Student: My target is the ADP-ribose pyrophosphatase YjhB, a NUDIX enzyme from Oscillospiraceae: MAQEKRILGAAVSIICGDDGRILLVKRCDCGKWGIPGGLMEYGETLEQTAVREAKEETGLDIAVDALCGVYSGFISRSTGNQPITASFIAHITGGELFCDHIETDELAWFGRDELPEIYSEQHKAMLHDFFDGARGVWR

My starting nanobody, numbered sequentially rather than by an antibody scheme, is: QVQLQESGGGLVQAGGSLRLSCKASGIRLSKNDVTWYRQAPGKERELVALIYWDGDIDTVDSVKGRFTISRDNVQNTVYLEMNNLKPEDTAVYYCNADDQFYDAAYWGQGTQVTVSS

This is the structural model for those sequences.
Amino acid sequence: MAQEKRILGAAVSIICGDDGRILLVKRCDCGKWGIPGGLMEYGETLEQTAVREAKEETGLDIAVDALCGVYSGFISRSTGNQPITASFIAHITGGELFCDHIETDELAWFGRDELPEIYSEQHKAMLHDFFDGARGVWR
Amino acid sequence: QVQLQESGGGLVQAGGSLRLSCKASGIRLSKNDVTWYRQAPGKERELVALIYWDGDIDTVDSVKGRFTISRDNVQNTVYLEMNNLKPEDTAVYYCNADDQFYDAAYWGQGTQVTVSS
Repeated sequence: MAQEKRILGAAVSIICGDDGRILLVKRCDCGKWGIPGGLMEYGETLEQTAVREAKEETGLDIAVDALCGVYSGFISRSTGNQPITASFIAHITGGELFCDHIETDELAWFGRDELPEIYSEQHKAMLHDFFDGARGVWR
Repeated sequence: QVQLQESGGGLVQAGGSLRLSCKASGIRLSKNDVTWYRQAPGKERELVALIYWDGDIDTVDSVKGRFTISRDNVQNTVYLEMNNLKPEDTAVYYCNADDQFYDAAYWGQGTQVTVSS
């Protein structure tokens, strides 16, 4: 009955503000922070996933500017699943910042030297690569 | 903080029906694989029914045709409709959510179902 281990598609968006800070979301379940994103749904591209999840989690409309990297070397501890995650760099095109209070407690802007506690090593690696100026990396 | 709260259990005569609910806060159940388990006194916890994050459903043979799992994304709630209940269905029923993106799993406290003959 248990699920077999799966390879999953996922996308996150590093949403950049005017001052070089990025938008992070605080998880209700652990109080730690992450990059907005989620699992790819059937029929979507990874860019569409990033845009949809950003809207759901932050209320913002975004446009993707570049691929920061693709990350496939992390295996879920709870499920054993292995996501292939695209990390996009994006800017705001509309919408209003909105915290859903269902899975997200707080939204906030952070610079490199202000990063809060990040919930996963994968997201830490993505942020490290972004602030180092990475484009099109793979890990 | 995440909370899964089961409800809808109780005492029912054989042949009767109950609807269990698992209401979540702090997570979206539509992004989780959600499983109903049950545990009768002196027995191991066993899987009953599962709804995957993408909406696919599995049920164990012993309850097929009698139990139906479903999800309401607006209410952030997963249900177990239990029909034609039998004394062997007597157990504490637990809701489990397994988050495929955030790599985390959650359990409720359980709700008692008692089926009298």

How does it sit?

Tutor: Every structure and outcome here is computed, not measured. In CDR3, F101 nestles among target A10, V12, G37, G38, L39 and H123, while D103 hydrogen-bonds to the target's S76–S78 loop. In CDR1, R28 forms salt bridges with target D100 and E103, and K31 with target E53, E57 and E103.

Student: With that as the template, does R28->N with F101->V help or hurt?

Tutor: It hurts predicted binding badly, and no reliable pose emerges. Asparagine lacks R28's charge and valine lacks F101's reach, so either could be responsible.

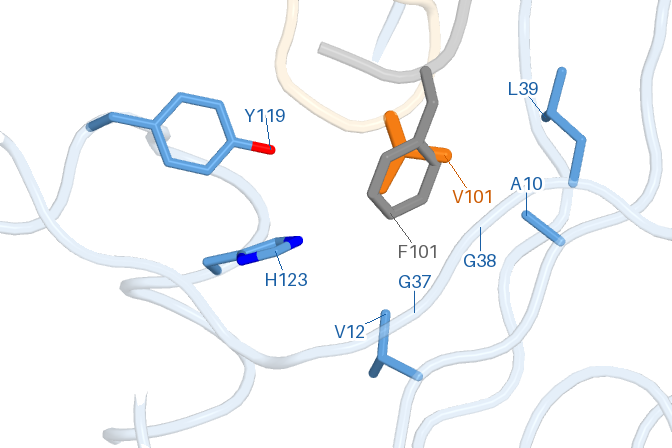
F101->V beside target V12, L39 and H123, with the old side chain gray, the new one orange and target residues blue. Here and below, any dashes link polar atoms that lie close in one sampled model; the discussion ignores those that don't recur across predictions.

Student: Does Y102->L with D103->N reduce affinity?

Tutor: Yes, predicted affinity drops, and the placement becomes uncertain. The binder's Y102 lies against target R27 and Y119, which leucine may cover less well. Asparagine may also accept the target loop's hydrogen bonds less readily than aspartate.

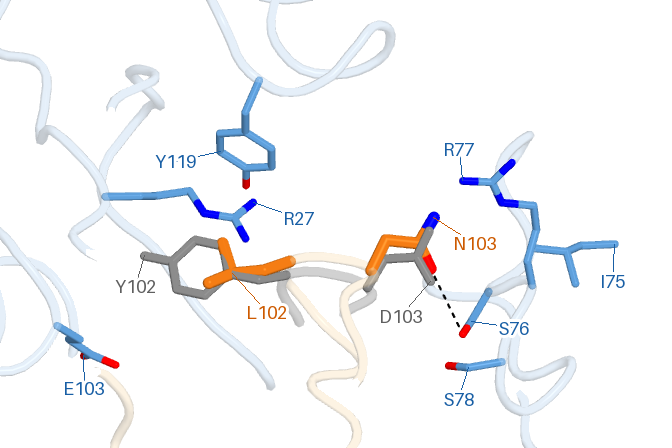
Y102->L and D103->N near target R27, S76, S78 and Y119.

Student: What happens to affinity with R28->Q and F101->L?

Tutor: Predicted affinity falls steeply, without a trustworthy pose. Glutamine cannot form salt bridges, and leucine, though hydrophobic, may underfill the ring's pocket.

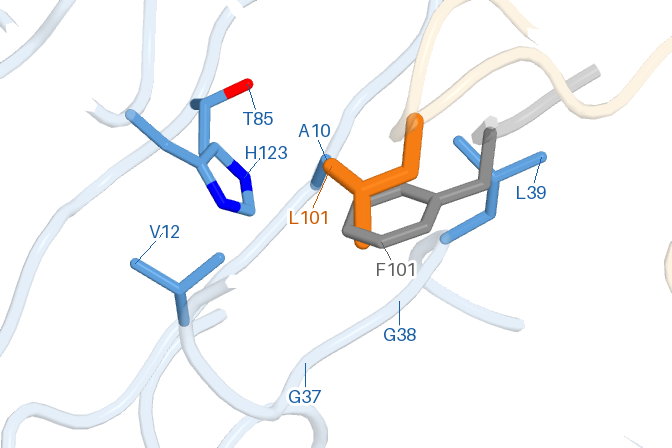
F101->L among target A10, V12, L39 and H123.

Student: Is binding better or worse with D33->E and D103->Y?

Tutor: Far worse, by prediction, with no settled pose. The binder's D33 only grazes target Q3, so I suspect the bulky tyrosine, which replaces a compact carboxylate bonded to target S76 and S78.

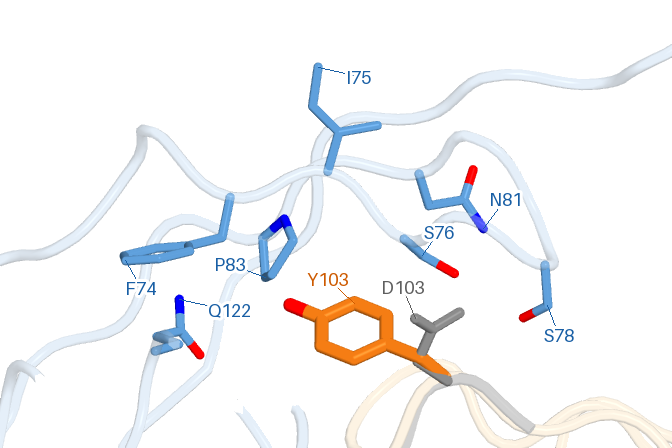
D103->Y near target F74, S76 and S78.

Student: True or false: the mutant with R28->P, F101->T and Y102->S binds less tightly than the template.

Tutor: True, it is predicted to bind far less tightly, and cannot be placed confidently. It gives up a positive charge and both aromatic rings, so blame cannot be divided.

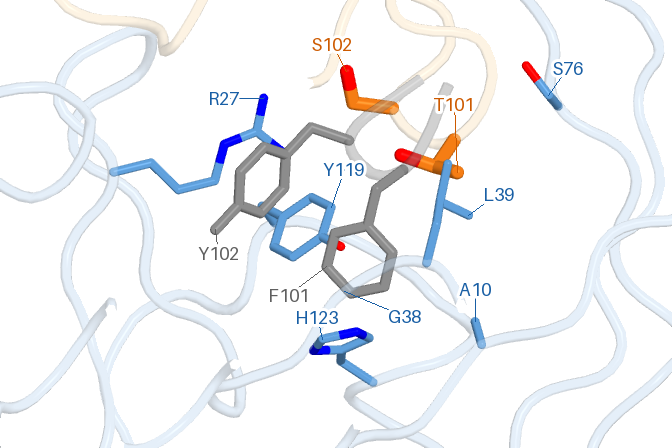
F101->T and Y102->S, laid onto the template's pose, near target R27, L39 and Y119.

Student: Does K31->E with F101->Y help or hurt?

Tutor: It hurts greatly in the prediction, leaving the pose unresolved. Glutamate would probably repel the target glutamates that K31 pairs with, while tyrosine asks the pocket to accept a hydroxyl.

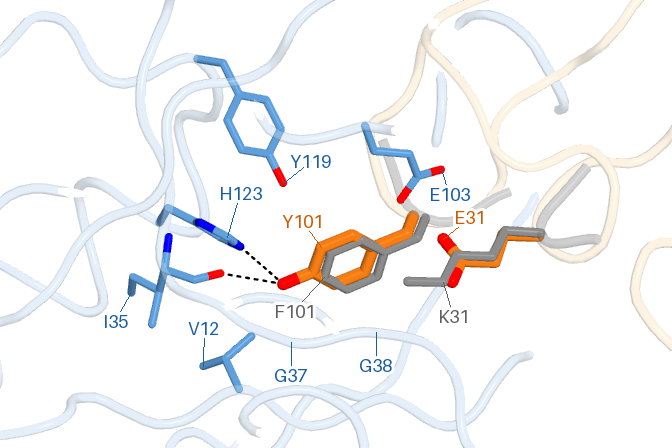
K31->E and F101->Y with target V12, I35, E103 and H123.

Student: Does S30->R with Q100->T reduce affinity?

Tutor: No, it raises predicted affinity greatly, and this mutant becomes the template. Where S30 had no stable contact, arginine pairs with target E41 and E56, despite target R52 nearby. Threonine keeps glutamine's contacts with target L8, L39 and N81, adds packing against S76 and P83, and hydrogen-bonds to T79. Both changes plausibly contribute.

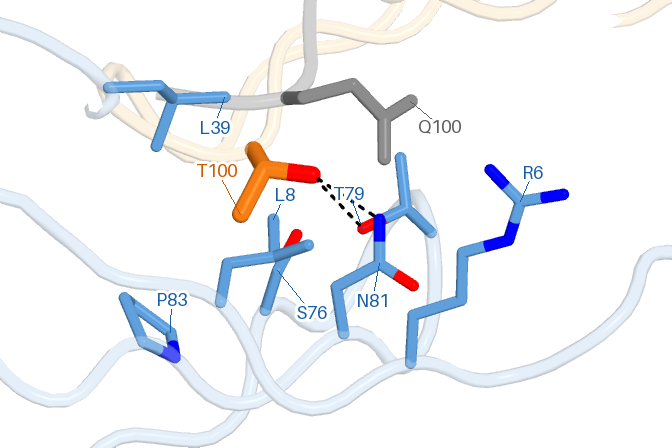
Q100->T among target L8, L39, T79, N81 and P83.

Student: Describe the effect of K31->Y, F101->L and Y106->R.

Tutor: Predicted affinity plunges, and no dependable pose remains. The mutant gives up K31's salt bridges, F101's ring and Y106's side-chain hydrogen bond to target D29. Any of these could matter.

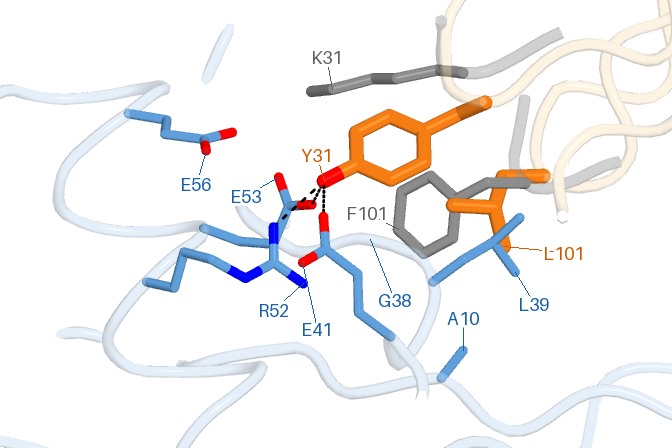
K31->Y and F101->L near target L39, E53 and E56.

Student: Better or worse with Y52->N and F101->Y?

Tutor: Neither; predicted binding is about equal, so the template stays. In CDR2, asparagine trades Y52's contacts with target Q3, E4 and R6 for a hydrogen bond to Q3. Y101 stays in the pocket, losing target H123 and Y119 but bonding to the backbone of I35. Tyrosine thus seems tolerable, which points to K31->E as the earlier problem.

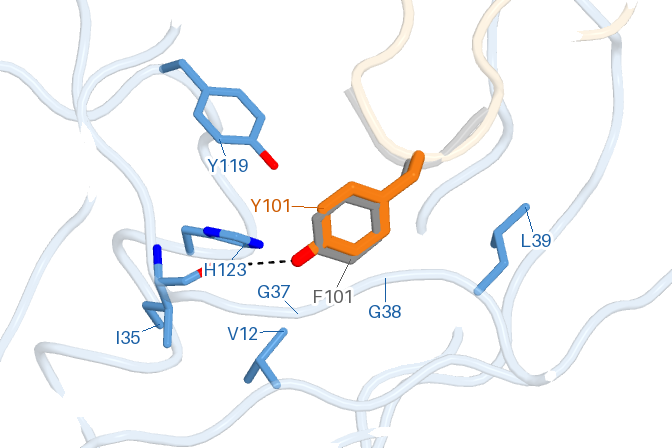
F101->Y beside target V12, I35, G37 and L39.

Student: True or false: Y102->R with Y106->N binds less tightly.

Tutor: False; it is predicted to bind more tightly and becomes the template. Arginine keeps the backbone hydrogen bond to target R27 and adds salt bridges with target E57 and E103, perhaps offsetting R27's like charge. N106 lets go of target D29, so that contact looks dispensable.

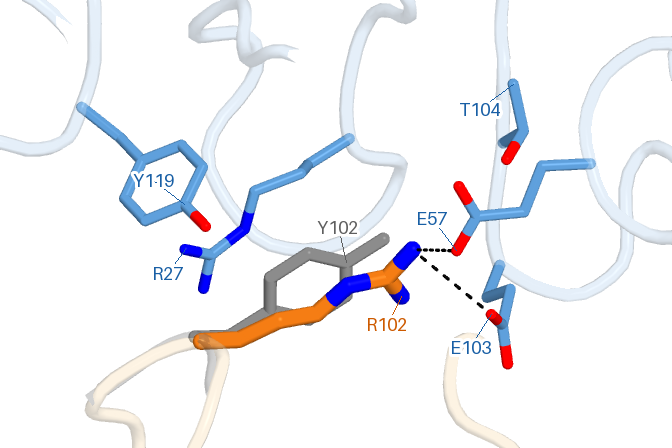
Y102->R near target R27, E57 and E103.

Student: Does D98->A with R102->N help or hurt?

Tutor: Neither, by prediction, and the template stands. Alanine still touches target S78 but loses T79. Asparagine holds target R27 without the salt bridges, while binder Y52 and F101 regain hydrogen bonds to target E4 and Y119. Those bridges may be optional, or gains may mask their loss.

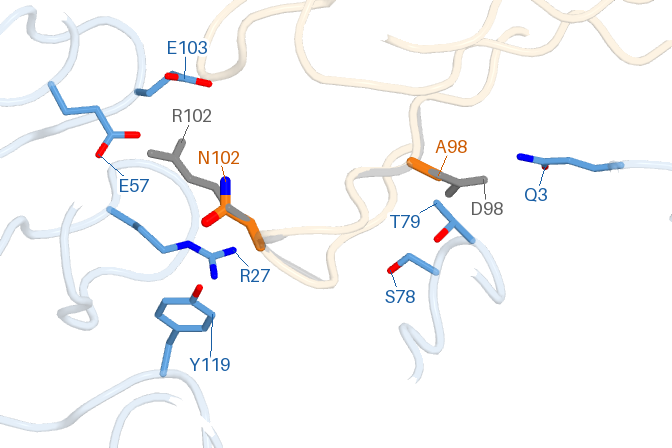
D98->A and R102->N near target R27, E57, S78 and E103.

Student: Does R28->H with A104->Y reduce affinity?

Tutor: Yes, predicted affinity is lower. Histidine hydrogen-bonds to target D100 and E103 but loses arginine's salt bridges to them and to E56. Y104 rests on target D29, giving up alanine's backbone bond to S78. Either loss could explain it.

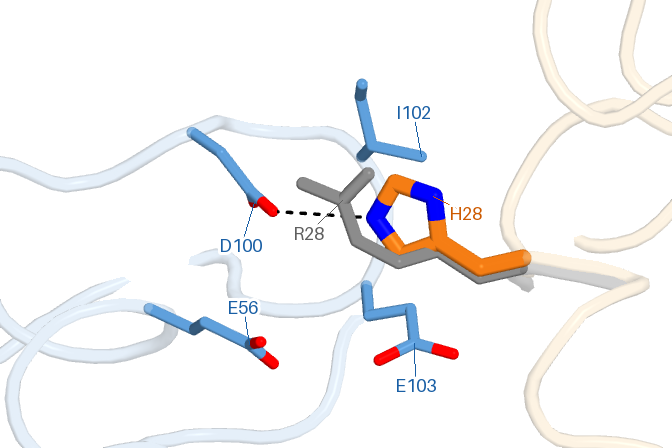
R28->H beside target E56, D100, I102 and E103.

Student: How does affinity respond to R28->K, W53->M and F101->L?

Tutor: Predicted affinity falls sharply. Lysine keeps only the salt bridge to target D100. Methionine touches target L39 but loses tryptophan's M40 and E41. Leucine no longer reaches target A10, V12 or H123, suggesting an underfilled pocket, though no mutant tests it alone.

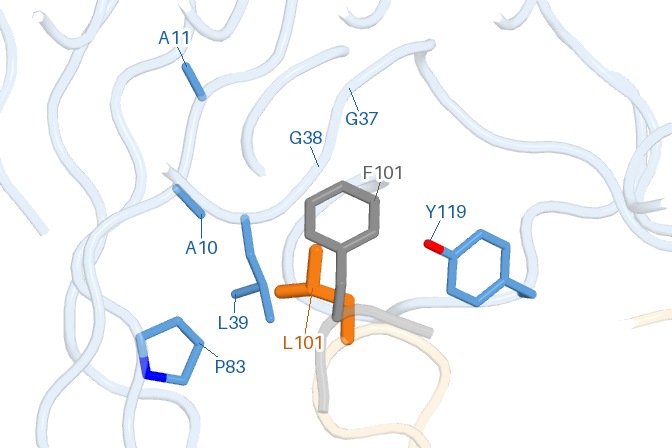
F101->L near target A10, G38, L39 and P83.

Student: Better or worse with D33->E, L50->I and R102->N?

Tutor: Worse, as modelled. Glutamate adds contacts with target T79 and N81, isoleucine still meets target Q3, and asparagine again drops the salt bridges. Binder W53 and F101 lose some packing. Since R102->N appeared in a neutral mutant, the contacts offer no clear culprit.

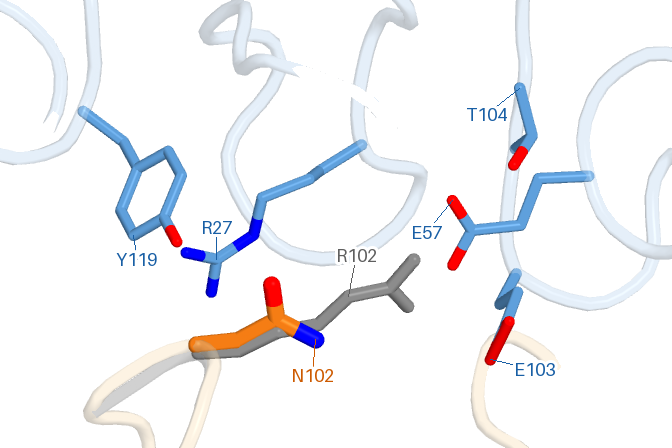
R102->N near target R27, E57 and E103.

Student: True or false: W53->F, D98->A and A105->S together weaken binding.

Tutor: False; predicted binding tightens, making this the template. Phenylalanine leaves target M40 and E41 and packs against L8 and L39, a hydrophobic pairing that may suit it. A98 keeps target S78, which S105 only brushes. Binder R28, D33 and Y52 also gain hydrogen bonds, so no single change earns the credit.

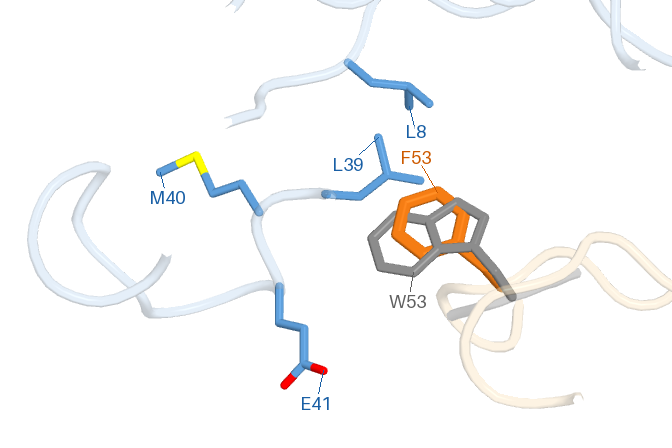
W53->F beside target L8, L39, M40 and E41.

Student: Does R30->S with T100->Q help or hurt?

Tutor: It hurts predicted binding heavily. Serine loses the salt bridge to target E56, and glutamine loses packing on target S76 and P83 along with hydrogen bonds to T79 and N81. This reversal supports the pair's value without separating them.

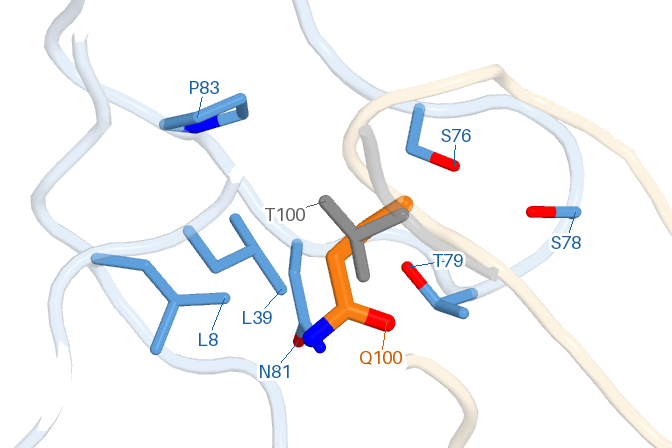
T100->Q among target L8, S76, T79, N81 and P83.

Student: Which design comes out best overall?

Tutor: The current template, carrying S30->R, W53->F, D98->A, Q100->T, Y102->R, A105->S and Y106->N. It is predicted to bind far better than the start, with a confident interface: QVQLQESGGGLVQAGGSLRLSCKASGIRLRKNDVTWYRQAPGKERELVALIYFDGDIDTVDSVKGRFTISRDNVQNTVYLEMNNLKPEDTAVYYCNAADTFRDASNWGQGTQVTVSS

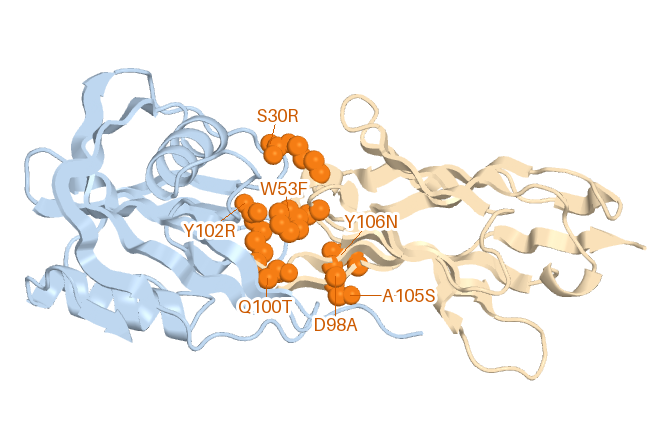
The final complex, with the target pale blue, the binder pale orange and side chains that differ from the start as orange spheres.

Student: What does this target want from a binder?

Tutor: The predictions favor positive side chains at binder positions 28, 30 and 31, facing target E53, E56, E57, D100 and E103. They favor an aromatic ring at 101 for the pocket around target V12 and L39, with threonine at 100 and aspartate at 103 gripping the target's S76–N81 loop. Phenylalanine at 53 and arginine at 102 accompany gains, although 102 can tolerate asparagine.

They disfavor shrinking F101, removing or reversing K31's charge, and replacing R28 or the binder's D103. Because changes always come in groups, each preference remains an inference.